Redesigning a minibinder for YaeQ

The target is the uncharacterized Escherichia coli protein YaeQ.

Target sequence: MALKATIYKATVNVADLDRNQFLDASLTLARHPSETQERMMLRLLAWLKYADERLQFTRGLCADDEPEAWLRNDHLGIDLWIELGLPDERRIKKACTQAAEVALFTYNSRAAQIWWQQNQSKCVQFANLSVWYLDDEQLAKVSAFADRTMTLQATIQDGVIWLSDDKNNLEVNLTAWQQPS

Starting binder: SAAALLAEVARLLRRIGRAQNELRERLVEREPDGEVRRALERLFRSMQRGINQAIFAVMRELYELARAQ

Structure prediction before any mutation:
Amino acid sequence: MALKATIYKATVNVADLDRNQFLDASLTLARHPSETQERMMLRLLAWLKYADERLQFTRGLCADDEPEAWLRNDHLGIDLWIELGLPDERRIKKACTQAAEVALFTYNSRAAQIWWQQNQSKCVQFANLSVWYLDDEQLAKVSAFADRTMTLQATIQDGVIWLSDDKNNLEVNLTAWQQPS
Amino acid sequence: SAAALLAEVARLLRRIGRAQNELRERLVEREPDGEVRRALERLFRSMQRGINQAIFAVMRELYELARAQ
């Protein structure tokens, strides 16, 4: 039985000096009952960090063989695989083998730190893998932007994300546990 | 260069925005419900809009400079 997702809309503007990427987009996020608001907003943050006109959210938690979001080329290849959470070695290897680049966003501070201790040696084997970490305090603040209809600006400079809407702003600092080599 | 100066301005504006947020947390979140708290909330919302507009304007100028090259 399929559970109904709650639909969120985000009109976003991204100005990213680190990648020289400037765009406006209209995003739809389907939040399933099994997904927390915090996880949904981390998906959105990941989208903003890697913003591209062709970057698409997938069925995520409902599809074992799909990433959270992906950037596909004209030949059905995967240029970018966005993963959220604390995947096991099998999942990491699958993503890194199937996509040109993989960006993993870890969260849940205590669990993520334990996961990194256990998996760092496996992750460093993959030259195309980025591993990001966002602590619980920052994720709670990012989650506070959630609304059924969001209008957001994201500016990125020196690895620092400035997230804002008409009511709030927030400096977000993702921790780079691993960068591609 | 103009691009380097504007990038530095953006960094300074973010530092100001961060300081505003810290001050808001110290003043608004500890103030009891009432007219003083609502006045502080209005003040900080206005300041947040101002700093966001300034940062956006600088980033737009940096974008235009990048496109011209």
């Amino acid at each position: 039985m399929a559970l109904k997702a709650t639909i969120y809309k985000a009109t976003v503007n991204v100005a990213d000096l680190d990648r020289n990427q400037f765009l406006d987009a209209s995003l739809t996020l389907a939040r399933h009952p099994s997904e927390t608001q915090e996880r949904m907003m981390l998906r959105l943050l990941a989208w903003l960090k890697y913003a591209d006109e062709r970057l698409q959210f997938t069925r995520g938690l409902c599809a074992d063989d799909e990433p959270e979001a992906w950037l596909r080329n004209d030949h059905l290849g995967i240029d970018l695989w966005i993963e959220l959470g604390l995947p096991d070695e099998r999942r990491i290897k699958k993503a890194c083998t199937q996509a040109a680049e993989v960006a993993l966003f870890t969260y849940n501070s205590r669990a993520a730190q334990i996961w990194w201790q256990q998996n760092q040696s496996k992750c460093v084997q993959f030259a195309n893998l980025s591993v990001w970490y966002l602590d619980d305090e920052q994720l709670a603040k990012v989650s506070a932007f959630a609304d059924r209809t969001m209008t957001l600006q994201a500016t990125i400079q020196d690895g620092v994300i400035w997230l804002s809407d008409d009511k709030n702003n927030l400096e977000v600092n993702l921790t780079a546990w691993q960068q591609p080599s | 260069s103009a691009a380097a100066l504007l990038a530095e301005v953006a960094r300074l504006l973010r530092r100001i925005g961060r300081a505003q947020n810290e001050l808001r947390e110290r003043l608004v979140e500890r103030e009891p419900d009432g007219e003083v708290r609502r006045a502080l909330e209005r003040l900080f919302r206005s300041m947040q809009r101002g700093i966001n507009q300034a940062i956006f304007a600088v980033m737009r100028e940096l974008y235009e400079l990048a496109r011209a090259q």

All structures and binding outcomes here are computed predictions, not measurements.

Problem: Binder M59, in helix 2, rests against target A15, L17 and T155. Would M59A hurt the binder's grip?

Solution: No, predicted binding improves, and M59A is kept. Alanine retains only the L17 contact, while binder F56 and R60 reach target F22 and binder Y63 reaches target N20. The smaller side chain may let its neighbours settle closer.

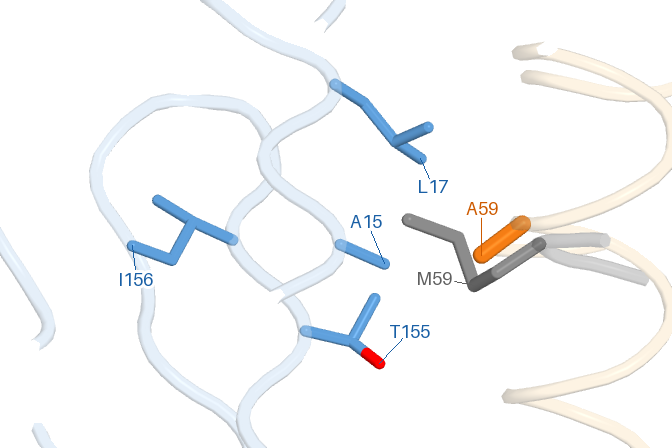
M59A, with the old side chain gray, the new one orange, and target A15, L17 and T155 blue. In every panel, a dashed line is a polar contact in that particular model; some don't hold up in repeat predictions, and the text doesn't count them.

Problem: Binder E25, in helix 1, grazes target K141. In helix 2, F56 touches target N13, F22 and Q153, and Y63 touches target N20, Q21 and F22. Claim: E25R+F56S+Y63F binds about as well as the best design so far. True or false?

Solution: False; predicted binding is worse. R25 has no stable contact, S56 only brushes Q153, and F63 keeps just F22. Lost aromatic packing may matter, though no mutation is isolated.

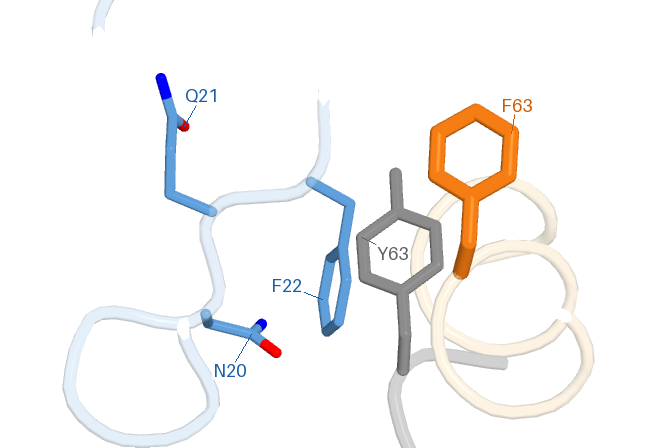
Y63F beside target N20, Q21 and F22.

Problem: Binder R14, in helix 1, hydrogen-bonds to target Q157 and lies against target W162. True or false: R14P would cost some binding.

Solution: True, and the predicted loss is large. Proline keeps the W162 contact but loses Q157, and the binder shifts. Lacking a backbone NH, proline probably distorts the helix.

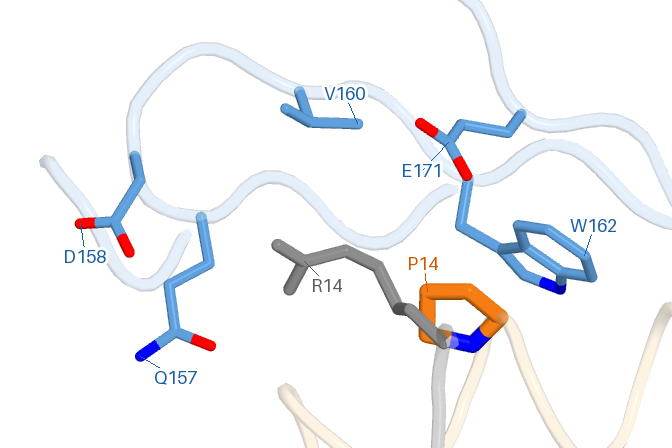
R14P beside target Q157, D158 and W162.

Problem: Binder R18, in helix 1, forms a salt bridge with target E171. Would ordering R18Y give you a better binder?

Solution: No, a worse one is expected. Tyrosine hydrogen-bonds to E171 and touches target W162, but these contacts apparently cannot replace the charge pair.

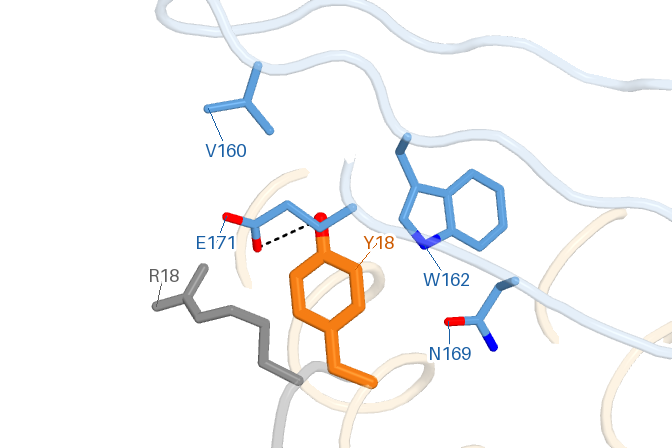
R18Y beside target W162, N169 and E171.

Problem: Binder L13, in helix 1, has no lasting contact. In helix 2, Q48 skims target K167, N168 and N169, while F56 touches target N13, F22 and Q153. What does L13Q+Q48N+F56W do to affinity?

Solution: It raises predicted affinity, and all three mutations carry forward. The binder repositions: Q13 hydrogen-bonds to target T155, N48 bonds to the backbone of target D166, and W56 covers target N13, V14, A15, F22 and D24. Both the broader ring and the new polar bonds may contribute.

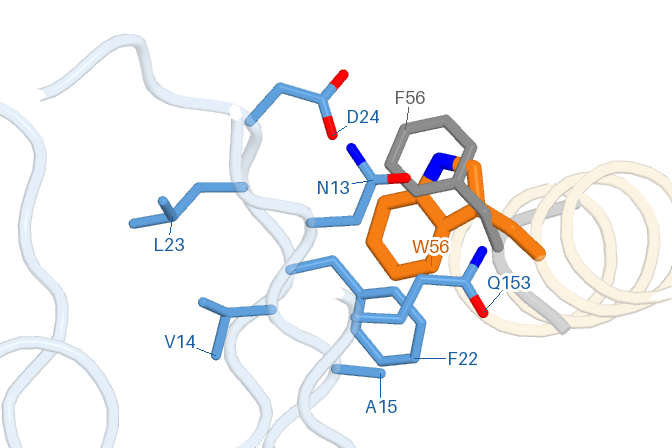
F56W beside target N13, A15, F22 and D24, with the old binder overlaid on the new pose.

Problem: Binder R14 now leans on target W162, while binder N48 and W56 make the contacts just described. Is R14Q+N48R+W56Q better than the best design so far?

Solution: No, it is predicted to be far poorer. This variant cannot be placed reliably on the target, so contacts cannot explain the loss.

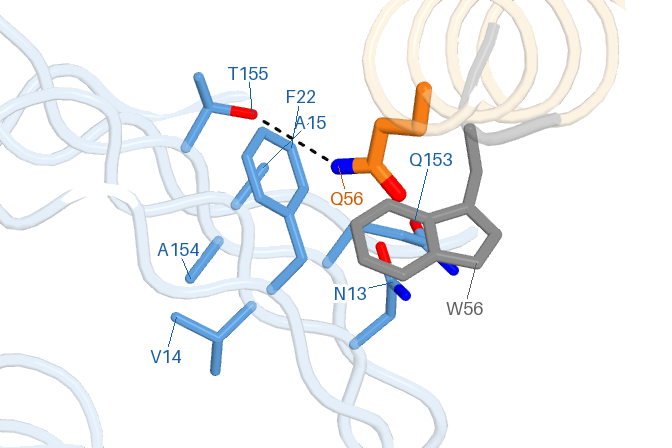
W56Q with target N13, A15, F22 and Q153.

Problem: In binder helix 2, F44 only brushes target D166, and L65 has no steady partner. Would F44Y+L65A weaken the grip?

Solution: No, modelled binding improves, and both mutations stay. Y44 lies against target K167 and hydrogen-bonds to target N169, which also gains bonds from binder N48 and N52. A65 still has no partner. The tyrosine hydroxyl plausibly suits this polar patch, but neither mutation is tested alone.

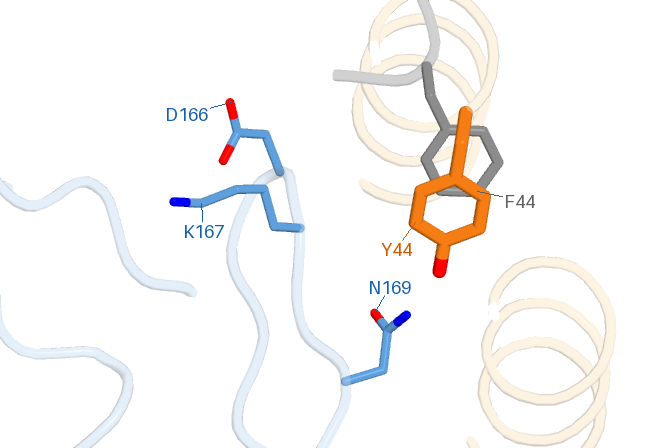
F44Y beside target D166, K167 and N169.

Problem: Binder Y63 sits against target N20 and F22. True or false: Y63L would sacrifice some binding.

Solution: True; predicted binding falls sharply. Leucine touches only F22, and binder L6 and W56 lose their contacts with that ring. Tyrosine may help organize the surrounding packing.

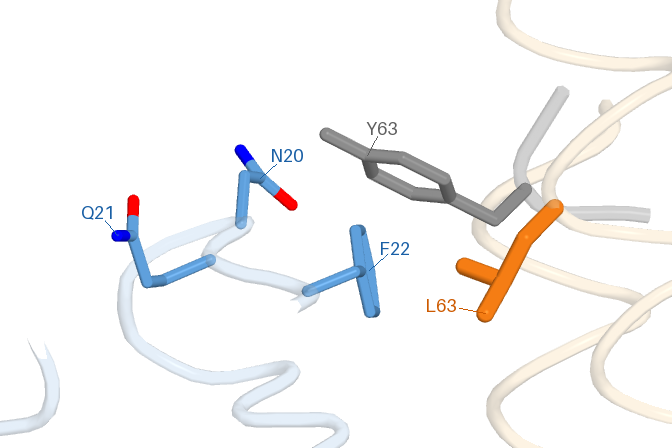
Y63L beside target N20, Q21 and F22.

Problem: In binder helix 1, G17 grazes target W162 and N169, and R24 hydrogen-bonds to the backbone of target K167. In helix 2, N52 bonds to target N169 and the D165 backbone. Would ordering G17W+R24Y+N52Y get you a better binder?

Solution: No, a far worse one is predicted. W17 meets target W162, S164 and N169, Y24 has no stable contact, and Y52 trades its hydrogen bonds for contact with target Q153. Together, the bulky rings probably disrupt the polar network.

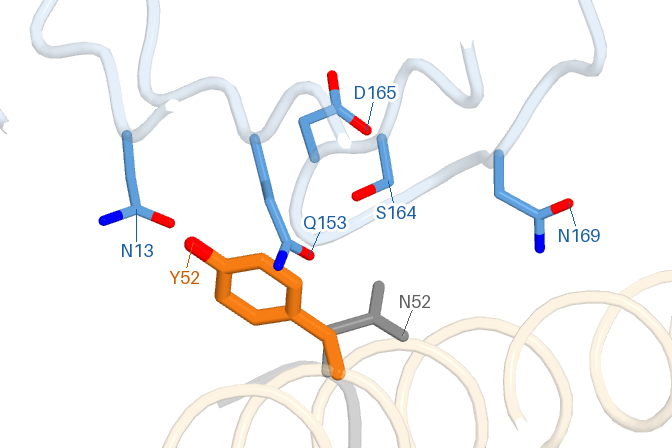
N52Y beside target Q153, D165 and N169.

Problem: Binder W56 covers target N13, V14, A15 and F22. Is W56Q worth ordering as an upgrade?

Solution: No, it is expected to bind worse. Glutamine hydrogen-bonds to N13 but gives up the packing, suggesting that this patch prefers a broad, largely nonpolar surface.

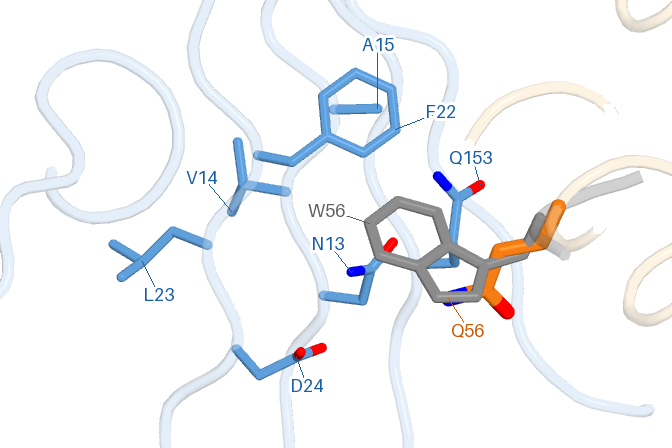
W56Q beside target N13, V14, A15 and F22.

Problem: Return to binder Y63, against target N20 and F22. Say what Y63M does to affinity.

Solution: It lowers predicted affinity. Methionine keeps F22 but misses N20, and binder L6 again loses F22. A flexible chain seems an incomplete substitute for the ring here.

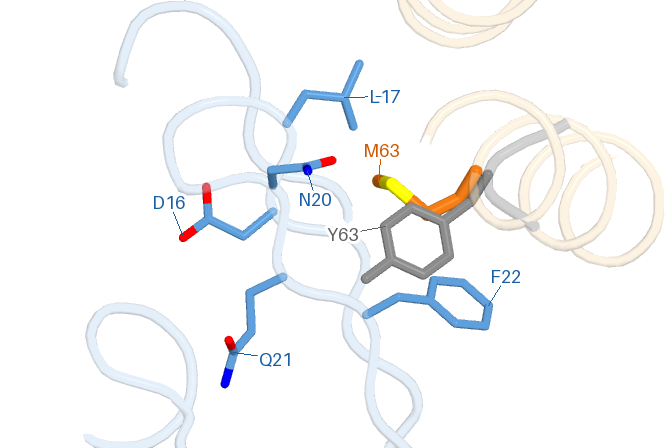
Y63M beside target L17, N20 and F22.

Problem: Binder W56 spans target N13 to A15, binder Y63 meets target N20, and both touch target F22. Please check: is W56S+Y63F better than the best design so far?

Solution: No, its computed binding is much poorer. F63 preserves both contacts, whereas S56 only skims target N13, F22 and Q153. Losing tryptophan is the likelier cause, given W56Q, although the missing tyrosine hydroxyl could contribute.

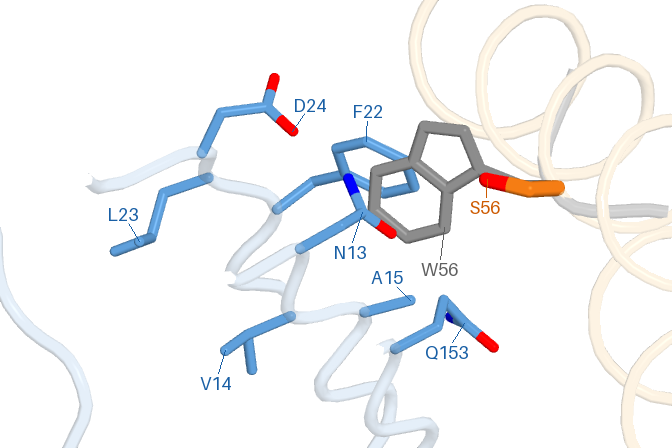
W56S beside target N13, F22 and Q153.

Problem: Binder A59 now touches target F22. Would A59M, restoring the original residue, hurt the grip?

Solution: No, predicted binding improves slightly, and A59M is kept. Methionine also touches F22, while binder W56 gains target Q153 and binder Y63 gains target Q21. The binder has shifted since M59A, so the longer side chain may fit better in its new surroundings.

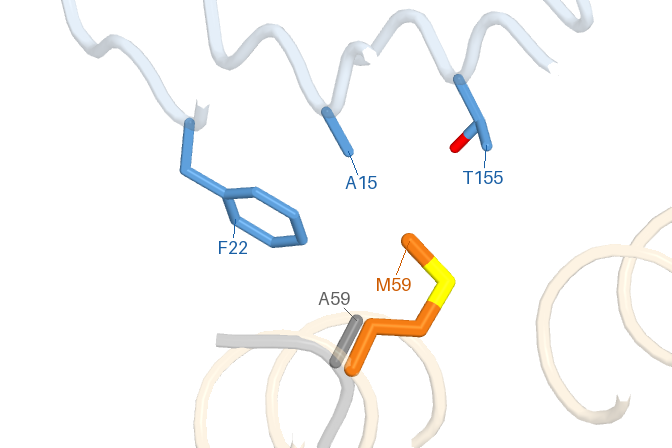
A59M beside target A15, F22 and T155.

Problem: Binder R14 contacts target Q157 and W162, binder R49 in helix 2 forms a salt bridge with target D166, and binder Y63 touches target N20, Q21 and F22. Claim: R14M+R49N+Y63V and the best design so far bind about equally. True or false?

Solution: True, they are predicted to be about equal, and the variant is not adopted. M14 keeps W162, N49 touches D166 with a backbone-to-backbone hydrogen bond, and V63 keeps only F22. Given Y63L and Y63M, the contacts do not explain this tolerance; the mutations may offset one another.

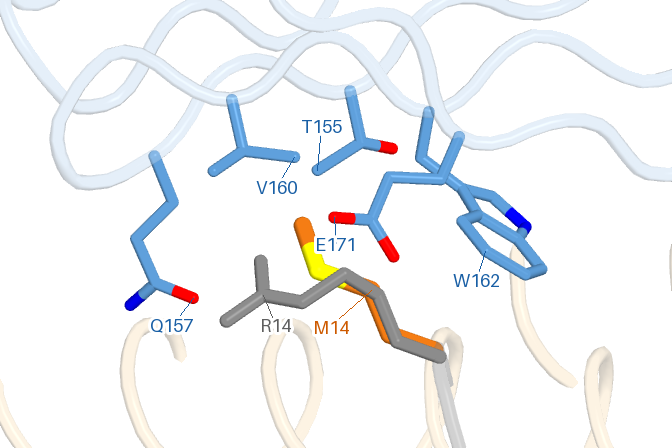
R14M beside target Q157, W162 and E171.

The best design overall carries L13Q+F44Y+Q48N+F56W+L65A and is predicted to bind far better than the starting binder.

Final sequence: SAAALLAEVARLQRRIGRAQNELRERLVEREPDGEVRRALERLYRSMNRGINQAIWAVMRELYEAARAQ

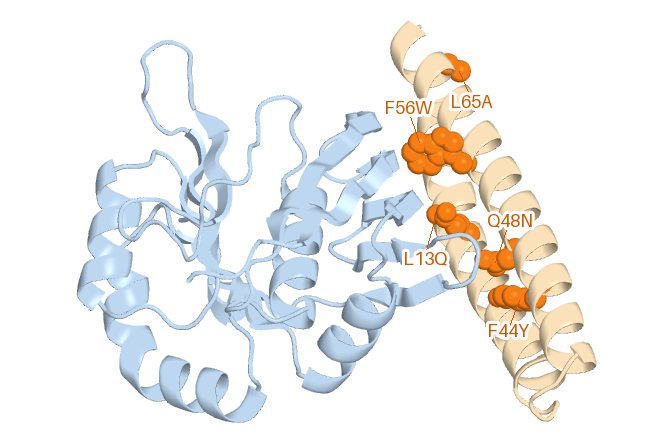
The final complex, with the target pale blue, the binder pale orange, and side chains that differ from the start as orange spheres.

The predictions favor aromatic packing around target F22, with tryptophan at binder position 56 and tyrosine at 63, although valine at 63 is tolerated in one combination. Between them, the preferred size at 59 seems to depend on how the binder sits. Along target D165 to N169, they favor hydrogen-bonding side chains: binder Y44, N48 and N52. In helix 1, the favored design pairs binder Q13 with target T155, binder R14 with target Q157 and W162, and the positive charge of binder R18 with target E171.

On the binder, the predictions disfavor proline at 14, tyrosine at 18, small or polar replacements at 56, leucine or methionine at 63, and bulky rings introduced together at 17, 24 and 52.